# Shaping a minibinder for an Arthrobacter MarR regulator

The target is a MarR-family DNA-binding transcriptional regulator from Arthrobacter.

Target sequence: MASSADYVPFVLLLRQLQLTSGNLRAGIAKELGVSMAELNALSHAADQEGLTPKKLSELMDLTTGSMTTMIDRLERSGLLVRQPHPTDRRSIRLALTPGGRQAMRWVNRLYLDAVIAAFNATPDSDLAAQTEFIEALSASLDASTPKGSAG

Starting 69-residue binder: SSEKAEELKKEIEELQAKAREYIKFLYKNPDLSPEEREKKKKEMYKLAEESEKKIEELAKEEGVSPDEF

The binder's first helix lies against target E31, L32, S77, L79 and W106. Its second runs from target R76 and G78 past P98, G99 and Q102 to R105, and its tail reaches target R109. All structures and binding effects here come from computation, with nothing measured in a laboratory.

Each design is compared with the parent sequence, the best so far. Residues belong to the binder unless marked as the target's.

## The two helical faces

L26W/A48L/I55Q is predicted to impair binding severely. In the parent, L26 rests against target S77, A48 against target P98 and Q102, and I55 against target R105. The variant cannot be placed reliably, so crowding by the two larger side chains is only a guess.

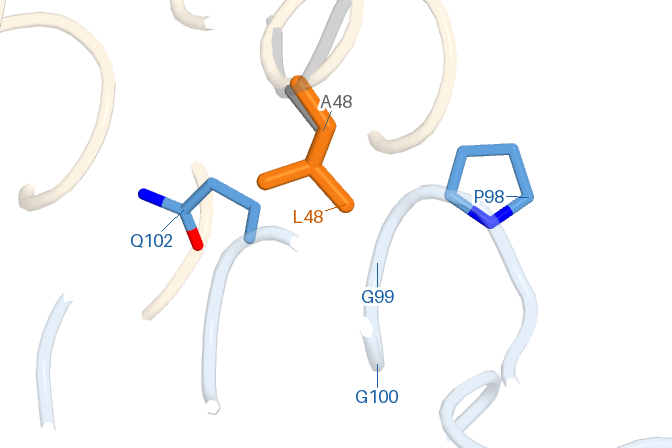
A48L laid onto the parent's pose beside target P98, G99 and Q102, with the old side chain gray, the new orange and target residues blue. Here and below, any dashes link polar atoms that lie close in one sampled model; some don't hold up in repeat predictions, and the text doesn't count them.

My read on M44S is a probable loss in affinity. M44 covers target G78, and with serine the binding geometry becomes uncertain. Glycine leaves its backbone exposed, and a short, polar serine presumably cannot cover it as methionine does.

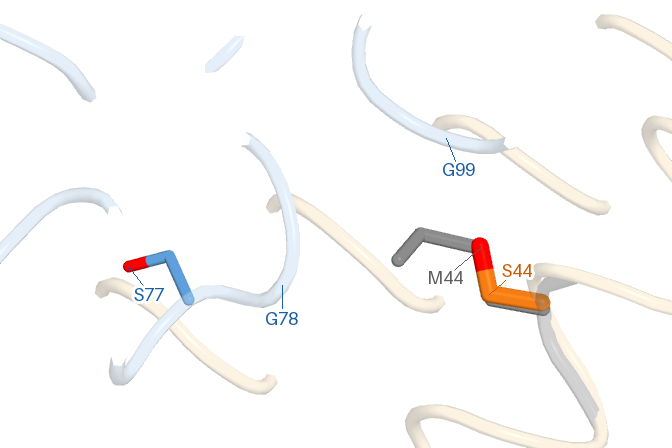
M44S beside target S77, G78 and G99.

Y27W/M44N/Y45R is modelled as very unfavorable for binding. The parent's Y27 hydrogen-bonds to target R73, while Y45 bonds to the backbone of target G78 and lies across T97, P98 and G99. Both tyrosines go, along with the methionine, and no dependable complex emerges to separate their effects.

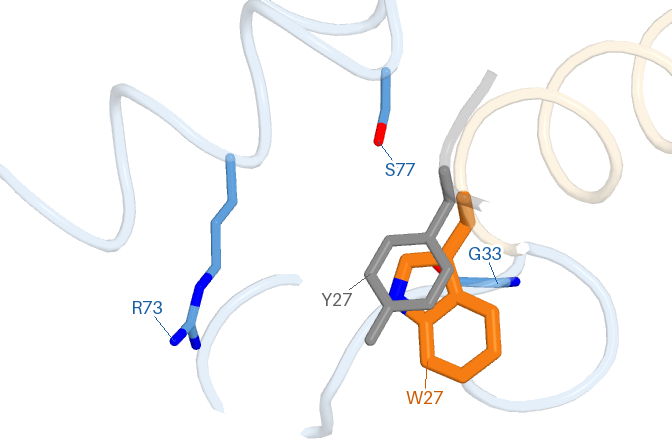
Y27W beside target G33, R73 and S77.

The I23F/L26M/F69L variant's predicted affinity sinks far below the parent's. I23 normally nestles against target L32 and L79, L26 meets target S77, and F69 only grazes the target. Phenylalanine may overfill the leucine patch, but the variant's placement is too uncertain to tell.

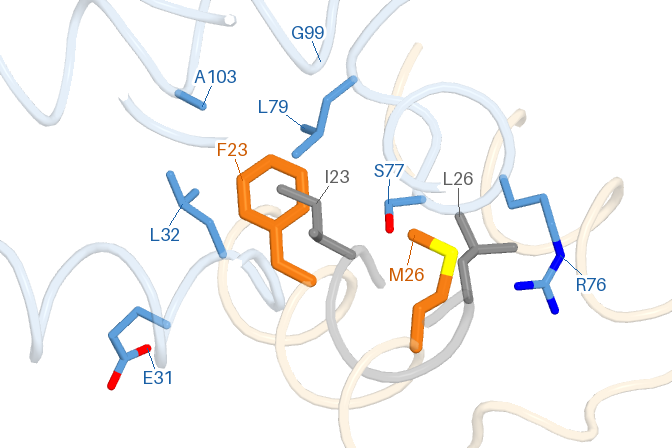
I23F and L26M near target L32, S77 and L79.

## The tail and the edges of the site

With E68Q, predicted affinity is maintained. Either residue hydrogen-bonds through its backbone to target R109, which suggests that the negative charge is dispensable. Y27's bond to target R73 disappears at no evident cost.

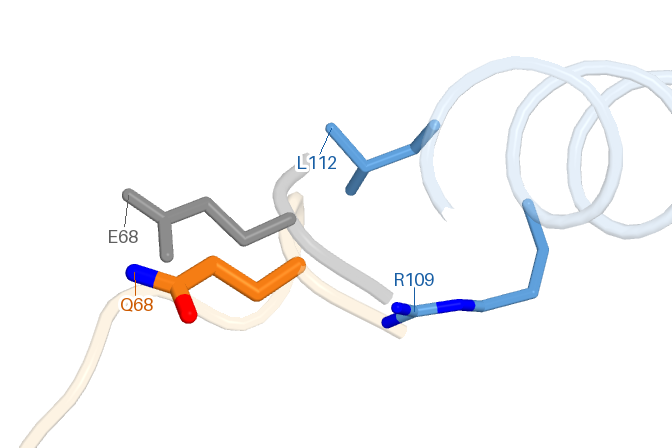
E68Q beside target R109 and L112.

Q16M/I23L/E49R is worth a look, because it sharply impairs predicted binding. The parent's Q16 touches target Q102, I23 meets the target's leucine pair, and E49 skims target P98. Leucine branches differently from isoleucine and might fit less well, but without a trustworthy pose no swap can be singled out.

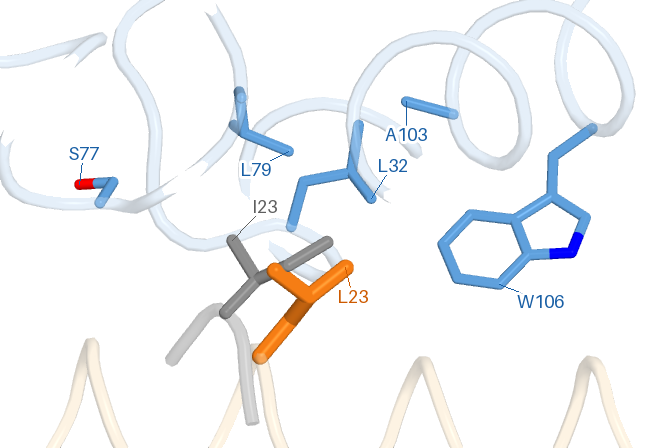
I23L beside target L32, L79 and W106.

For L26I/K41S/E68I, my read is a probable large loss in affinity. These swaps alter the contacts with target S77 and R109, and remove the lysine that bonds to the backbone of target E75. Serine is probably too short to make that bond, though the variant's own contacts are unresolved.

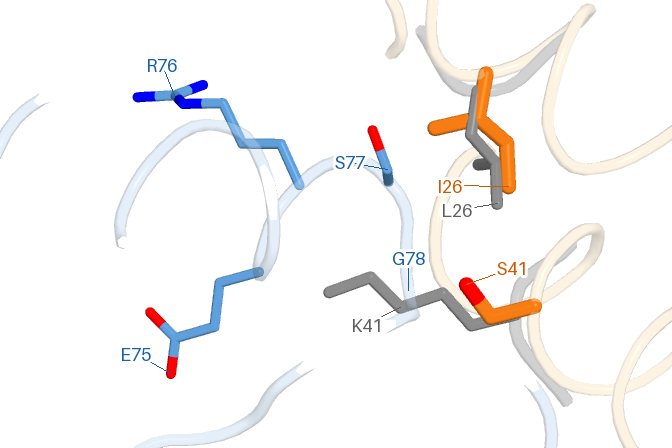
K41S and L26I near target E75, R76, S77 and G78.

E36V is computed to be neutral for binding. Neither side chain holds a contact with the target, which likely explains why. Elsewhere, E49 settles against target P98 and R20 loses its salt bridge to target E31. The parent stays unchanged.

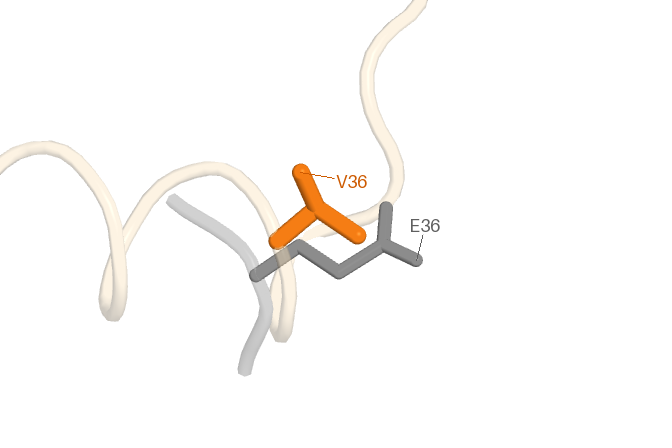
E36V, with no target residue close enough to draw.

## Around target P98, Q102 and E31

The Y45D/S51A/E68A variant's affinity probably rises above the parent's. D45 gives up tyrosine's broad coverage but still touches target P98 and bonds to the backbone of target G99. A51 sits against target Q102, which serine only brushed, and A68 keeps the backbone bond to target R109. Q16 and E52 gain hydrogen bonds to target Q102, while Y27 leaves target R73.

A closer fit around target Q102 may explain the gain, though the swaps are not separated here. All three enter the parent sequence.

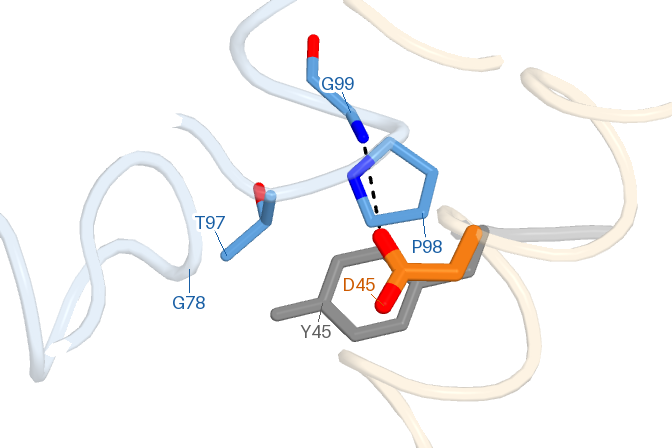
Y45D beside target G78, T97, P98 and G99.

With K24F/L26Y/A51L, predicted affinity decreases steeply. F24 cannot form lysine's salt bridge to target E31 and merely skims that region. Y26 and L51 still meet target S77 and Q102, respectively, but the hydrogen bonds from Q16 and D45 vanish. Lost charge pairing and added bulk could both contribute.

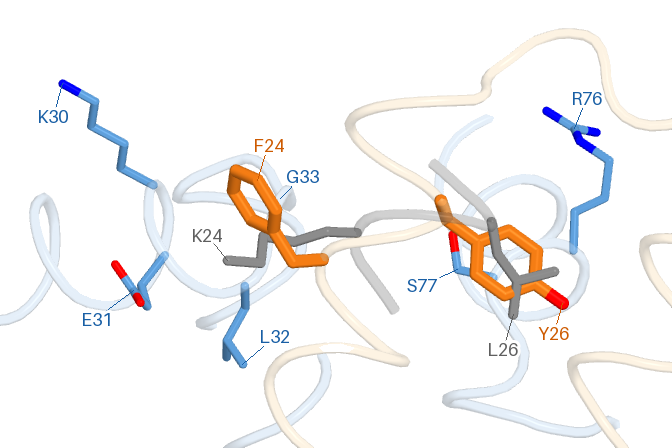
K24F and L26Y near target E31, L32, G33 and S77.

K24N/R37D/D67Y impairs binding in the prediction. D37 turns a like-charge encounter with target R76 into a salt bridge, and Y67 leans on target R109. However, R37's bond to the backbone of target R76 goes, as do K24's salt bridge to target E31 and A68's backbone bond. The new contacts apparently do not repay those losses.

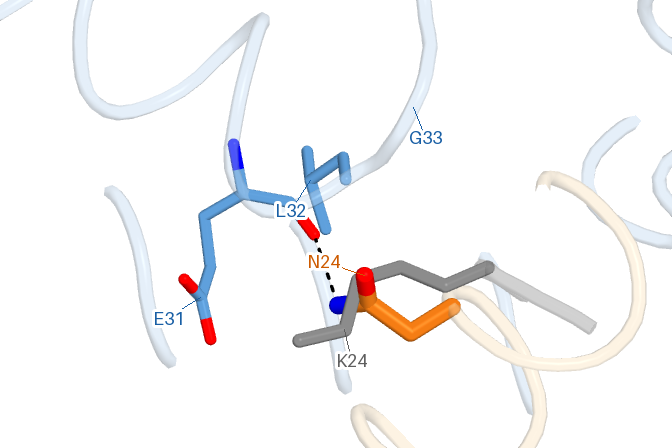
K24N beside target E31, L32 and G33.

Here's my read on R20E/A51V/A68V: probably a large loss in affinity. R20 pairs with target E31 and lies against target L32 and W106, whereas E20 keeps only W106 and brings a charge that E31 would repel. V51 hardly reaches target Q102, which also loses its bonds to Q16 and E52, and V68 drops the bond to target R109.

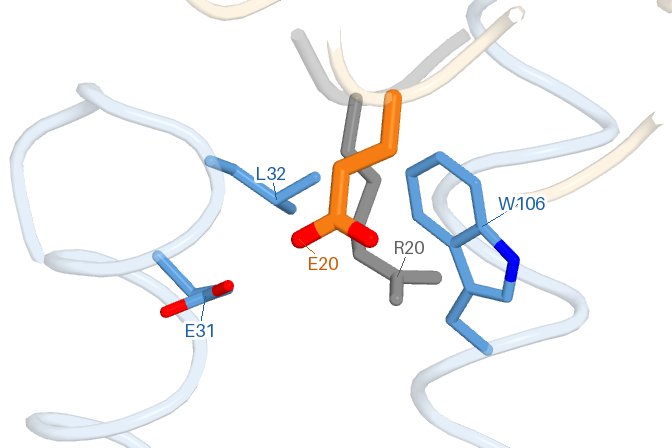
R20E beside target E31, L32 and W106.

## Along the second helix and across to the first

L26H/D45P/E52Q is expected to be strongly unfavorable for binding. The variant has no reliable docking arrangement, leaving only chemistry as a guide. Histidine makes the contact with target S77 more polar, proline can disrupt the second helix, and glutamine cannot preserve E52's salt bridge to target R105.

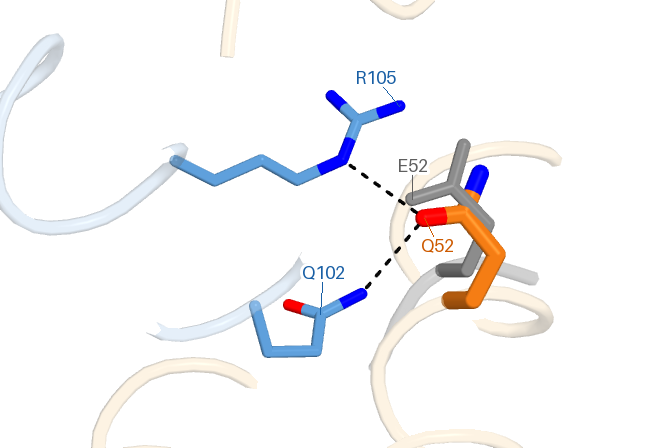
E52Q beside target Q102 and R105.

The R20K/K41L/E49L variant's affinity probably falls below the parent's. Although still positive, K20 loses target E31 and L32 and retains only W106. L41 cannot bond to the backbone of target E75, while L49 touches target P98 as glutamate did. A48 and A51 also slip off target Q102. Arginine's reach may matter as well as its charge.

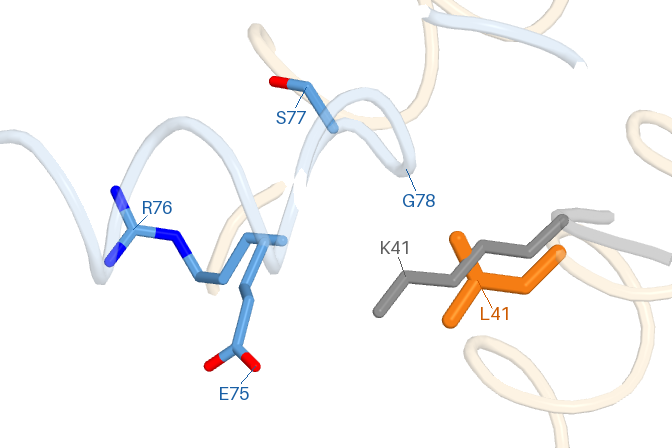
K41L beside target E75, R76, S77 and G78.

With R20H/Y27F/A48H, computed affinity drops markedly. Y27 only brushes target G33 in this parent, so likelier causes are losing R20's salt bridge and forcing a ring against target P98 and Q102. The complex is too uncertain to confirm either.

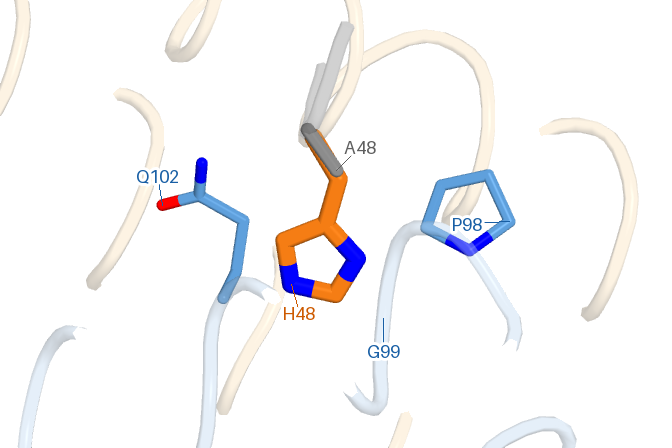
A48H beside target P98, G99 and Q102.

R37D/K41D/A68E is worth a look, because it greatly weakens modelled binding. Position 68 regains its starting residue, while R37 and K41, which donate hydrogen bonds to the backbone of target R76 and E75, become acids. Aspartate cannot donate those bonds, a plausible cause, although no credible pose is available to check.

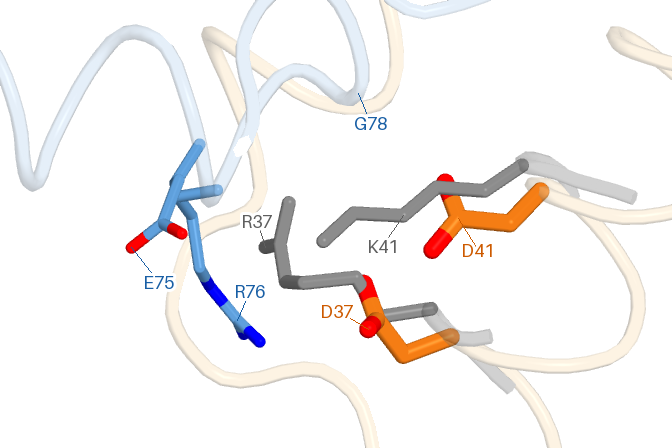
K41D and R37D near target E75, R76 and G78.

## The surfaces at target G78, G33 and P98

My read on D45Y is a probable gain in affinity. Aspartate touches target P98 and bonds to the backbone of target G99. The restored tyrosine bonds to the backbone of target G78 and spreads across G78, T97, P98 and G99, a surface whose glycines and proline should suit a flat ring.

Y45 joins the parent sequence. This suggests that the earlier gain came from S51A, E68A or both, despite Y45D.

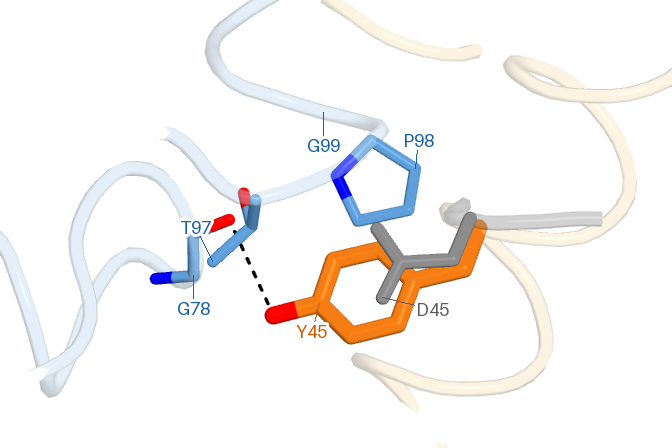
D45Y beside target G78, T97, P98 and G99.

A19I/K24R/Y27N is predicted to be favorable for binding. I19 reaches target Q102, where alanine had no stable contact, and R24 preserves lysine's interactions with target E31 and L32. Where Y27 simply rested on target G33, N27 adds hydrogen bonds to target S77 and the backbone of target L32 and G33. M44 also extends to target G99.

A compact amide seems well suited to this exposed backbone, but the credit cannot be divided. All three swaps carry forward.

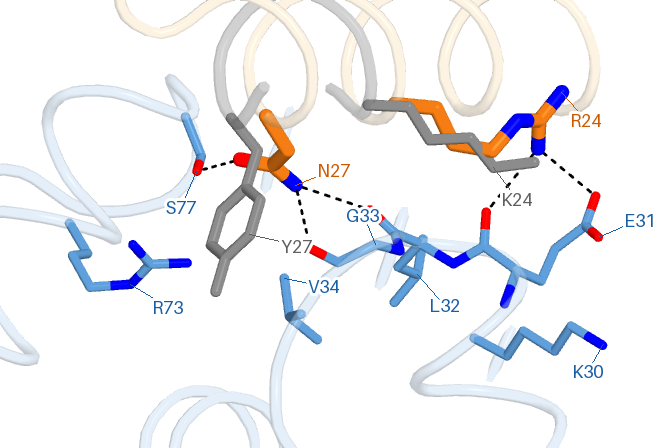
Y27N and K24R near target E31, L32, G33 and S77.

The A48I variant's affinity probably sinks far below the parent's. Isoleucine touches target P98 and Q102 just as alanine does, yet N27 loses its bond to target G33, and K41 lets go of target E75 and R76. The extra bulk probably props the proteins apart, consistent with the losses in the designs containing A48L and A48H.

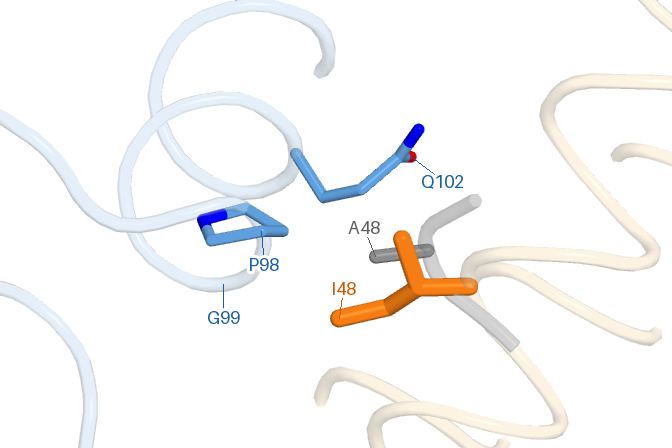
A48I beside target P98, G99 and Q102.

## What this target wants

The best design carries A19I/K24R/Y27N/S51A/E68A. It has a confidently modelled interface and is predicted to bind far better than the start.

Final sequence: SSEKAEELKKEIEELQAKIREYIRFLNKNPDLSPEEREKKKKEMYKLAEEAEKKIEELAKEEGVSPDAF

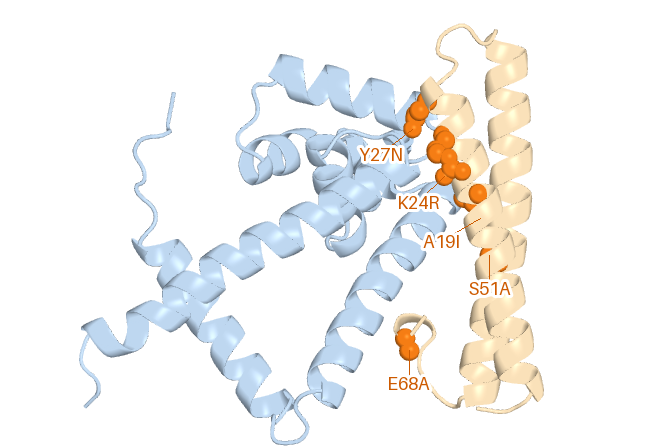
The final complex, with the target pale blue, the binder pale orange and side chains that differ from the start as orange spheres.

The predictions are clearest on the second helix, where single swaps favor methionine over serine at 44, tyrosine over aspartate at 45, and alanine over isoleucine at 48. The target's G78 and P98 surface appears to want broad coverage from the first two and a small side chain at the third.

The remaining preferences rest on grouped swaps and modelled contacts. On the first helix, the predictions favor R20 and a long, positive residue at 24 for target E31, aliphatic I23 and L26 near target L32, L79 and S77, and N27 for the backbone around target G33. R37 and K41 supply hydrogen-bond donors to the target's backbone. Q16, I19, A51 and E52 surround target Q102, and E52 also pairs with target R105. Position 68 binds through its backbone and seems to need no charge.

The predictions argue against bulk at 48 or a short polar residue at 44. More tentatively, they discourage enlarging 51 and placing acids at 20, 37 or 41.